# Fitting a nanobody to an HD/PDEase domain-containing protein

A lone glutamate sits among largely hydrophobic side chains at this site on the target, an HD/PDEase domain-containing protein from Listeriaceae.

Target sequence: MDNQMLDKAKVYIQKKFADEKTGHDWYHIDRVYKMAVFLQSKEGGNLMLIKMAALFHDFADSKLNSDPTQAGQVMEDWFRSHGLTEDEVQNISSIIENVSFSHGKSKQAKLDVESKIVQDADRLDAIGAIGIARCFTYGGVKGRYIYNLKNMEGSSIQHFYDKLLLIKDKIQTDTARPIAHTRHEALVSFLNTLENECNIQF

Starting nanobody: QVQLQESGGGLVQPGGSLRLSCIASGRTDLIAVMGWFRQVPGKERTFVSGIRSKGGATYYVNSVKGRFTISRDRAKNTVYLQMNSLKPEDTAVYYCAARLLMLLPIYWGQGTQVTVSS

Here is the predicted structure of the unmutated complex.
């Protein structure tokens, strides 16, 4: 793998995600890529595997593909056609699978440093100011209430409690933990401001 | 994901004083308001006093205004209820209560008995 192949990968992914409006666009991938590179600089690991896994981490996502298995095969065929060895293809695919199964405790116990880095970079993009914006963007696409005091199920605020407020505790790398703490505080600060604006009584 | 533990209840004569304490643990950064409810056997829990986490605004039911004072020690995640000029009508189990930001459900402590009698 070299920088010329990496540049082709970026162009390919930019085209693939050009029209995504659910918060899983090229700019999400770009933020995850940049964060993963930064985490690698402190945590180590194979930089080219991390870069490639970050670029392709949403390629076969079931929320974005009707046939995720076929999308995964298209992705691996793309790697082979651009000169990646079978070991490189399997290593990148394994990292991407680990990011997709972030809820499995047994898989977390077996994670390599590259998987931890890409997973943490993706998790960080779900919290903080950008995570708040992405949460409400997705909620709007899905027709969710911002909040509903009579029935919080399926509201964007309930998603804070179901997922976003839990992310800092799932962070795997030492370098990502203080970043996650800061971004978590942004979530809490947003909720405090919203509470005051909505004037909810005891 | 919030746990509440009360203390400070007991037996006191009319006109006496007690101080209740409630320590919160768990997701305390998400607490919007803490306070106290009380319950007499066979009746519903009723609001006594509350204090907001942000800004520190306090609230009281009319029957305790001027006699009860709620306060907070943020460093200890503890809320206090200073109860002065106690009356037999104040006899109840006192429950610490907390509500999370933007949610309605209330977290409850186990309760502490306050008995005011001669």

Numbering is sequential along each chain, with no antibody scheme. The glutamate is target Glu195, which forms salt bridges with binder Arg52 and Arg99. Every substitution is made in the binder, and each design is built from and compared with the incumbent, the best design so far. Structures and binding changes alike come from a computational model, not from measurement.

## 1. Positions 52, 101, 102 and 103

The variant with leucine in place of Arg52, threonine in place of Leu101, serine in place of Met102 and glycine in place of Leu103 is predicted to engage the target far less strongly than the starting nanobody. It has no reliable modelled placement. Losing a salt bridge to target Glu195 and three hydrophobic CDR3 side chains probably leaves too little grip.

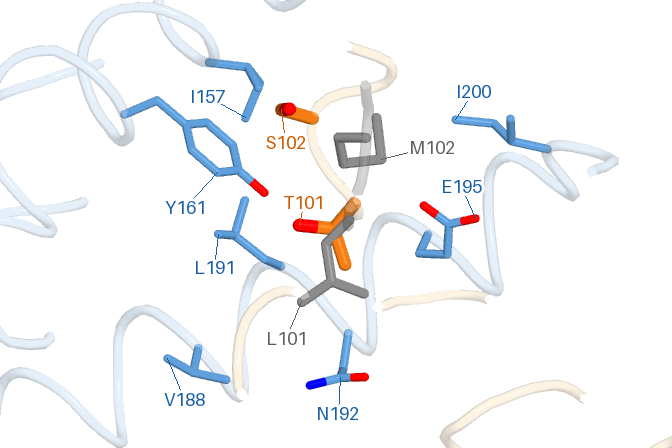
Binder Ser102 and Thr101 overlaid on the earlier pose near target Tyr161, Leu191 and Glu195, with old side chains gray, new ones orange and target residues blue. Each close-up shows one of several predicted models, with close polar atoms joined by dashes; only those that persist from model to model count as bonds in the text.

## 2. Positions 27, 30, 101 and 103

Threonine in place of Arg27, phenylalanine in place of Leu30, arginine in place of Leu101 and proline in place of Leu103 bring a large predicted loss in complex formation. All three leucines contact target Tyr161 in the incumbent. The new arrangement is uncertain, but arginine may bury a charge beside target Leu191, and proline may distort CDR3.

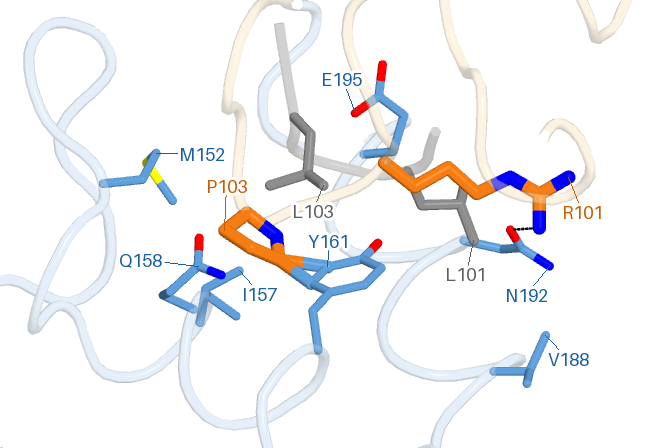
Binder Arg101 and Pro103 near target Met152, Tyr161 and Glu195.

## 3. Positions 32, 33, 101 and 102

With glutamate in place of Ala32, threonine in place of Val33, tyrosine in place of Leu101 and phenylalanine in place of Met102, the nanobody is expected to bind far more weakly. No dependable complex emerges. Binder Ala32 and Val33 originally rest against target Glu195 and Phe202 respectively, so likely costs are repulsion between acids and a hydroxyl against a nonpolar ring.

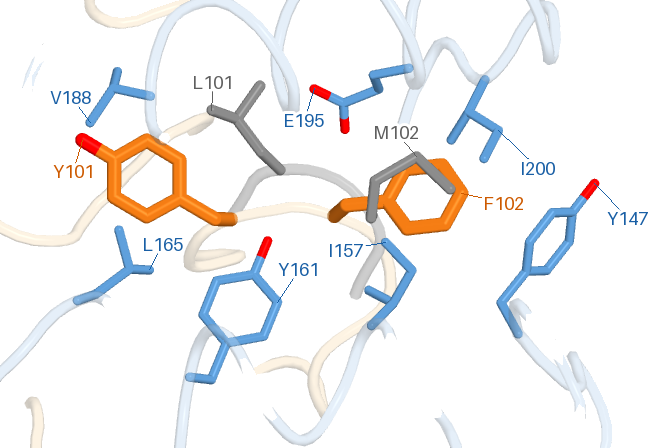
Binder Phe102 and Tyr101 near target Tyr147, Tyr161 and Glu195.

## 4. Positions 35, 52, 54 and 101

A design carrying valine in place of Gly35, tyrosine in place of Arg52, threonine in place of Lys54 and glutamate in place of Leu101 is computed to engage far less strongly than the incumbent. Its contacts cannot be trusted. Removing a positive partner of target Glu195 while adding a negative neighbour plausibly turns attraction into repulsion.

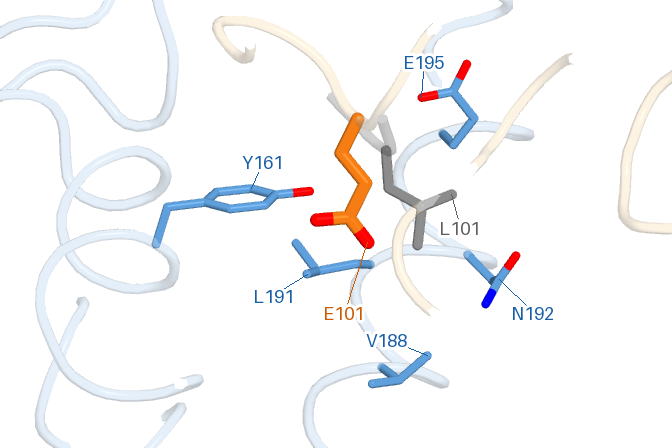
Binder Glu101 overlaid on the earlier pose near target Leu191, Asn192 and Glu195.

## 5. Positions 35, 54, 100 and 106

For aspartate in place of Gly35, threonine in place of Lys54, proline in place of Leu100 and valine in place of Ile106, the predicted consequence is a large loss. The geometry is unresolved. Aspartate may put a charge beside target Phe202 just as valine offers that ring less cover, and proline may sacrifice packing against target Tyr161.

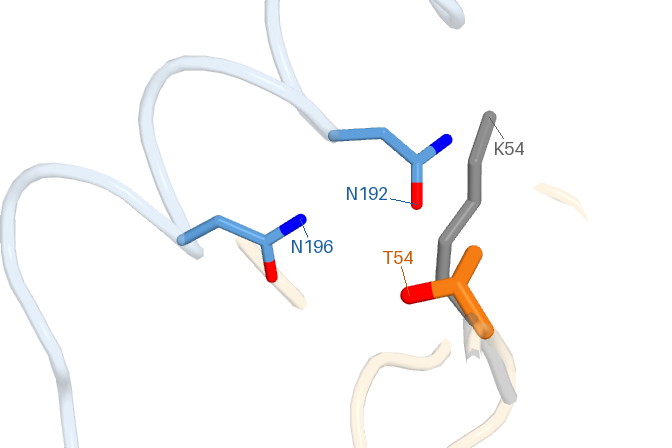
Binder Thr54 overlaid on the earlier pose near target Asn192 and Asn196.

## 6. Positions 54 and 102

With serine in place of Lys54 and tryptophan in place of Met102, the nanobody is predicted to bind more weakly. The methionine occupies a pocket lined by target Tyr147, Leu194, Cys198 and Ile200. Tryptophan keeps those contacts and also reaches target Met152, Ile157 and Leu191, but binder Ala32, Arg99 and Leu103 each lose packing, and serine only grazes target Asn192. The bulky ring may gain its contacts at its neighbours' expense.

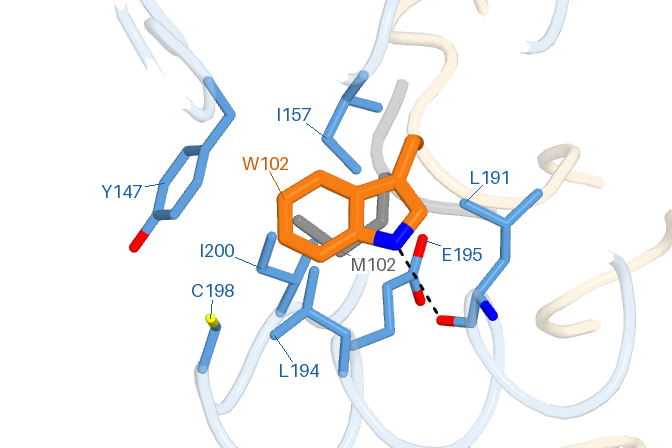
Binder Trp102 among target Tyr147, Ile157, Leu194 and Ile200.

## 7. Positions 103 and 104

The variant with tyrosine in place of both Leu103 and Leu104 is predicted to engage more strongly, and it becomes the incumbent. Binder Tyr103 retains packing against target Met152 and Tyr161, while Tyr104 keeps target Leu149 and adds Met152. Binder Met102 now also reaches target Ile157 and Leu191, suggesting that the broader rings help seat CDR3.

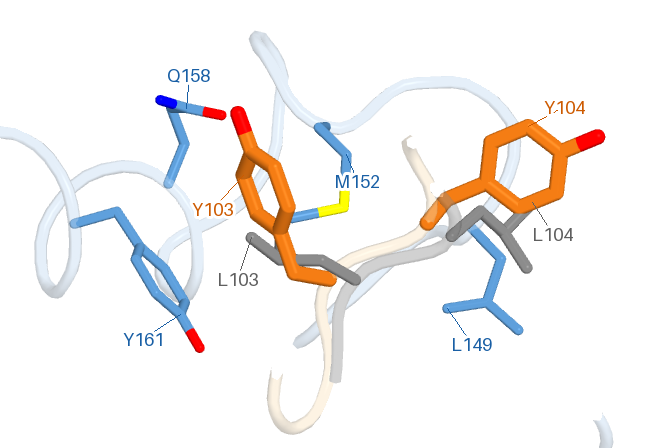
Binder Tyr103 and Tyr104 beside target Leu149, Met152 and Tyr161.

## 8. Positions 99, 101, 102 and 103

Alanine in place of Arg99, isoleucine in place of Leu101, phenylalanine in place of Met102 and phenylalanine in place of Tyr103 produce a large computed loss in binding. The model cannot place this design with confidence. Alanine cannot keep the salt bridge to target Glu195, and the other substitutions, though hydrophobic, may have unsuitable shapes.

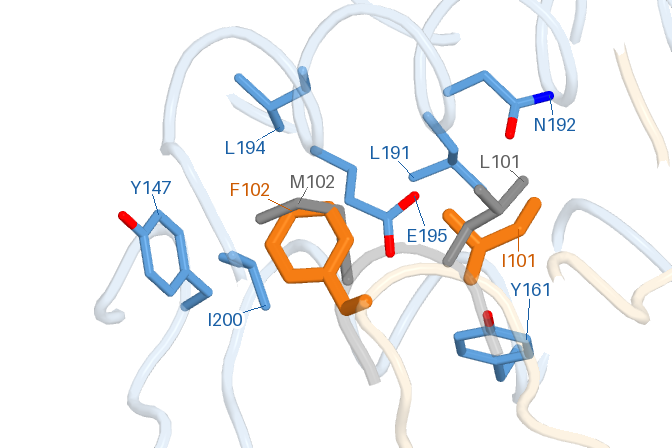
Binder Phe102 and Ile101 near target Tyr147, Leu191 and Glu195.

## 9. Positions 50, 100, 101 and 106

Given isoleucine in place of Gly50, valine in place of Leu100, isoleucine in place of Leu101 and tyrosine in place of Ile106, the nanobody is expected to bind far more weakly. Only the old contacts offer guidance. Binder positions 50 and 106 border target Phe202, which larger side chains could crowd, while branching near the CDR3 backbone could disturb contacts with target Tyr161.

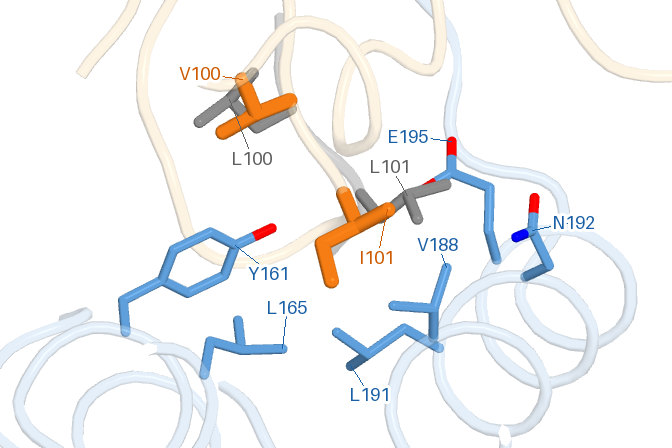
Binder Ile101 and Val100 overlaid on the earlier pose near target Tyr161 and Leu191.

## 10. Positions 29, 50, 54 and 97

The design with glutamine in place of Asp29, glutamate in place of Gly50, histidine in place of Lys54 and glutamate in place of Ala97 is predicted to engage far less strongly than the incumbent. Its orientation is uncertain. Binder Ala97 lies against target Phe202 and Gly50 brushes it, so the glutamates would probably press charges onto a hydrophobic ring.

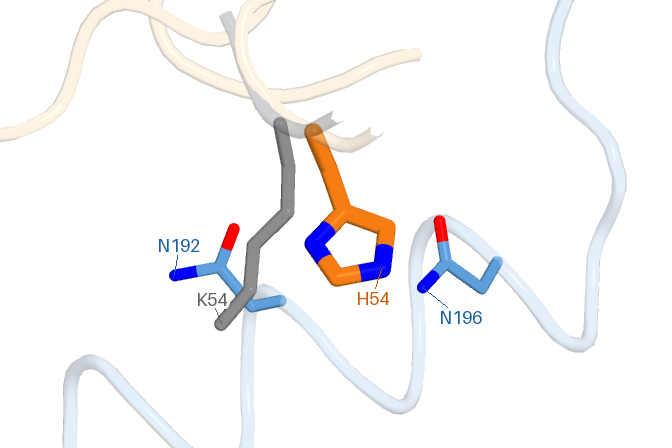
Binder His54 overlaid on the earlier pose near target Asn192 and Asn196.

## 11. Positions 32, 52, 102 and 104

For histidine in place of Ala32, tryptophan in place of Arg52, tyrosine in place of Met102 and tryptophan in place of Tyr104, the modelled consequence is a large loss, with no trustworthy complex. The first three original residues all contact target Glu195. Rings there remove a salt bridge and may overfill the space.

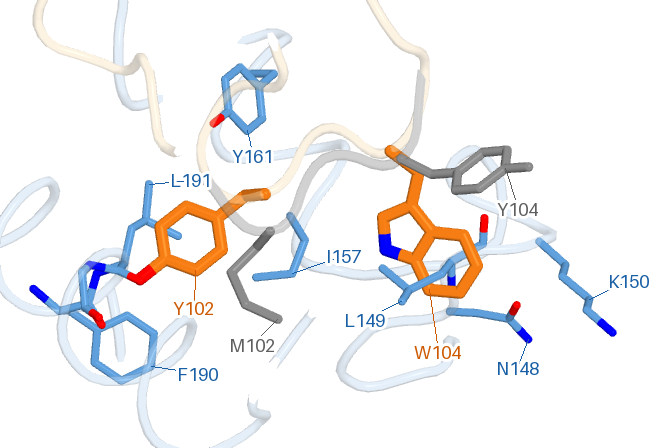
Binder Tyr102 and Trp104 overlaid on the earlier pose near target Leu149, Ile157 and Leu191.

## 12. Positions 27 and 35

With tryptophan in place of Arg27 and methionine in place of Gly35, the nanobody is predicted to bind about as strongly as before, so the incumbent stays. Tryptophan trades a hydrogen bond to the backbone of target Leu165 for packing against target Tyr161 and Leu166. Binder Met35 and Tyr59 settle against target Phe202, but binder Phe37 and Ala97 lose that packing. The exchanges appear to cancel.

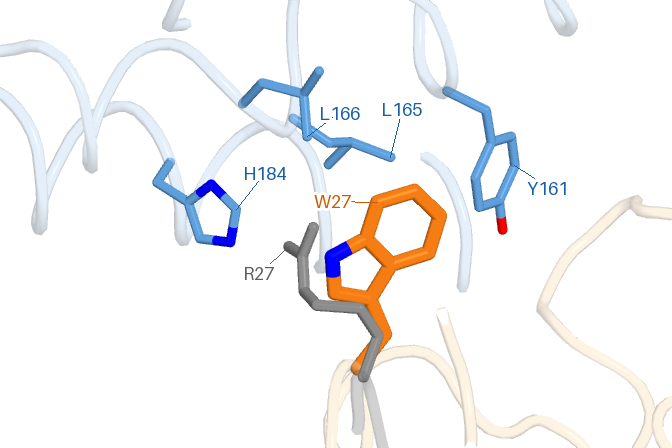
Binder Trp27 near target Tyr161, Leu165 and Leu166.

## 13. Positions 34 and 102

The variant with isoleucine in place of Met34 and threonine in place of Met102 is computed to engage less strongly than the incumbent. Position 34 only skims target Phe202 either way. Threonine adds a hydrogen bond to target Glu195 but gives up packing there and against target Ile157, Leu191 and Cys198. An underfilled pocket is the likely cost.

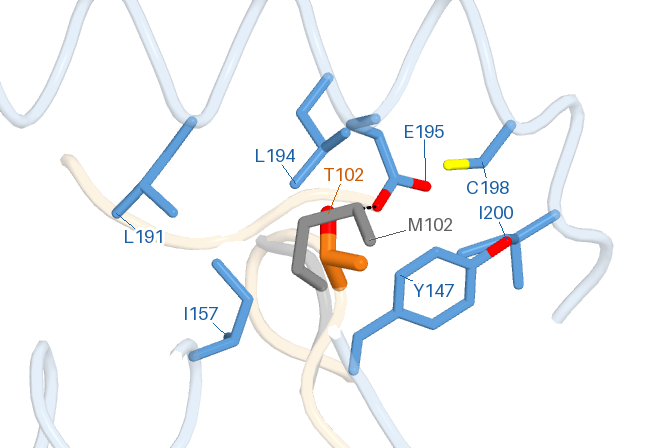
Binder Thr102 among target Tyr147, Leu194, Glu195 and Ile200.

## 14. Positions 54, 103, 104 and 105

Alanine in place of Lys54, arginine in place of Tyr103, proline in place of Tyr104 and glutamate in place of Pro105 yield a predicted gain in complex formation, and all four are carried forward. Binder Arg103 still lies against target Met152 and Tyr161 and adds a hydrogen bond to target Gln158. Proline preserves packing with target Leu149 and Met152, while binder positions 54 and 105 remain peripheral. The new bond may help, but no substitution is tested alone.

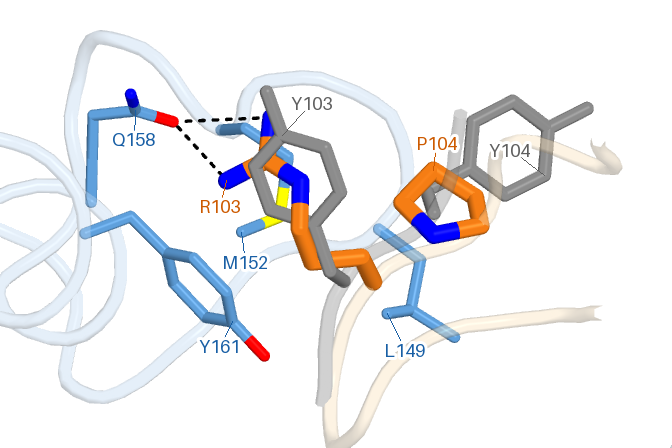
Binder Arg103 and Pro104 beside target Leu149, Met152, Gln158 and Tyr161.

## 15. Positions 52 and 101

With methionine in place of Arg52 and isoleucine in place of Leu101, the nanobody is expected to bind far more weakly. Methionine finds no lasting contact, forfeiting the salt bridge to target Glu195 and a hydrogen bond to the backbone of target Ile200. Isoleucine keeps leucine's contacts except packing against Glu195. The missing arginine therefore seems the larger cost, though the two effects are not separated.

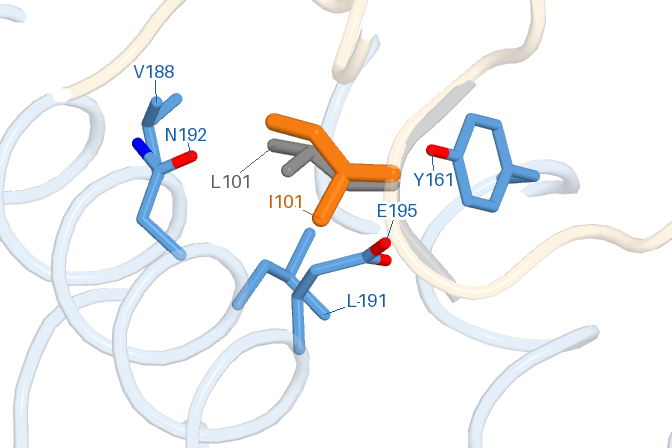
Binder Ile101 near target Tyr161, Leu191, Asn192 and Glu195.

## What this target wants

Design 14 is best overall, with a confidently modelled interface and far stronger predicted binding than the start. It differs from the start by Ala54, Arg103, Pro104 and Glu105.

Final nanobody: QVQLQESGGGLVQPGGSLRLSCIASGRTDLIAVMGWFRQVPGKERTFVSGIRSAGGATYYVNSVKGRFTISRDRAKNTVYLQMNSLKPEDTAVYYCAARLLMRPEIYWGQGTQVTVSS

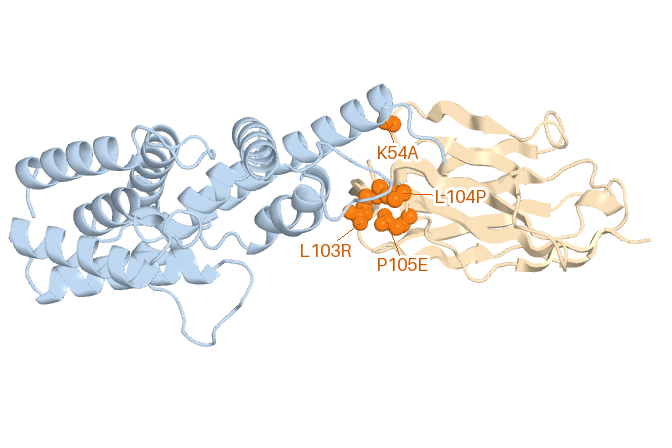
The final complex, with the target pale blue, the binder pale orange and side chains that differ from the start as orange spheres.

The predictions favor arginines at binder positions 52 and 99 to pair with target Glu195, leucines at 30, 100 and 101 around target Tyr161, and flexible, hydrophobic methionine in the pocket at 102. Positions 103 and 104 accept varied side chains that maintain packing across target Leu149, Met152 and Tyr161, with arginine and proline in the best combination. Binder Val33, Phe37, Ala97 and Ile106 give target Phe202 a nonpolar cradle.

The predictions argue against removing either arginine partner of Glu195, replacing binder Leu101, putting rings or short polar side chains at 102, and adding acids near target Glu195 or Phe202. Each caution is inferred from substitutions made in combination.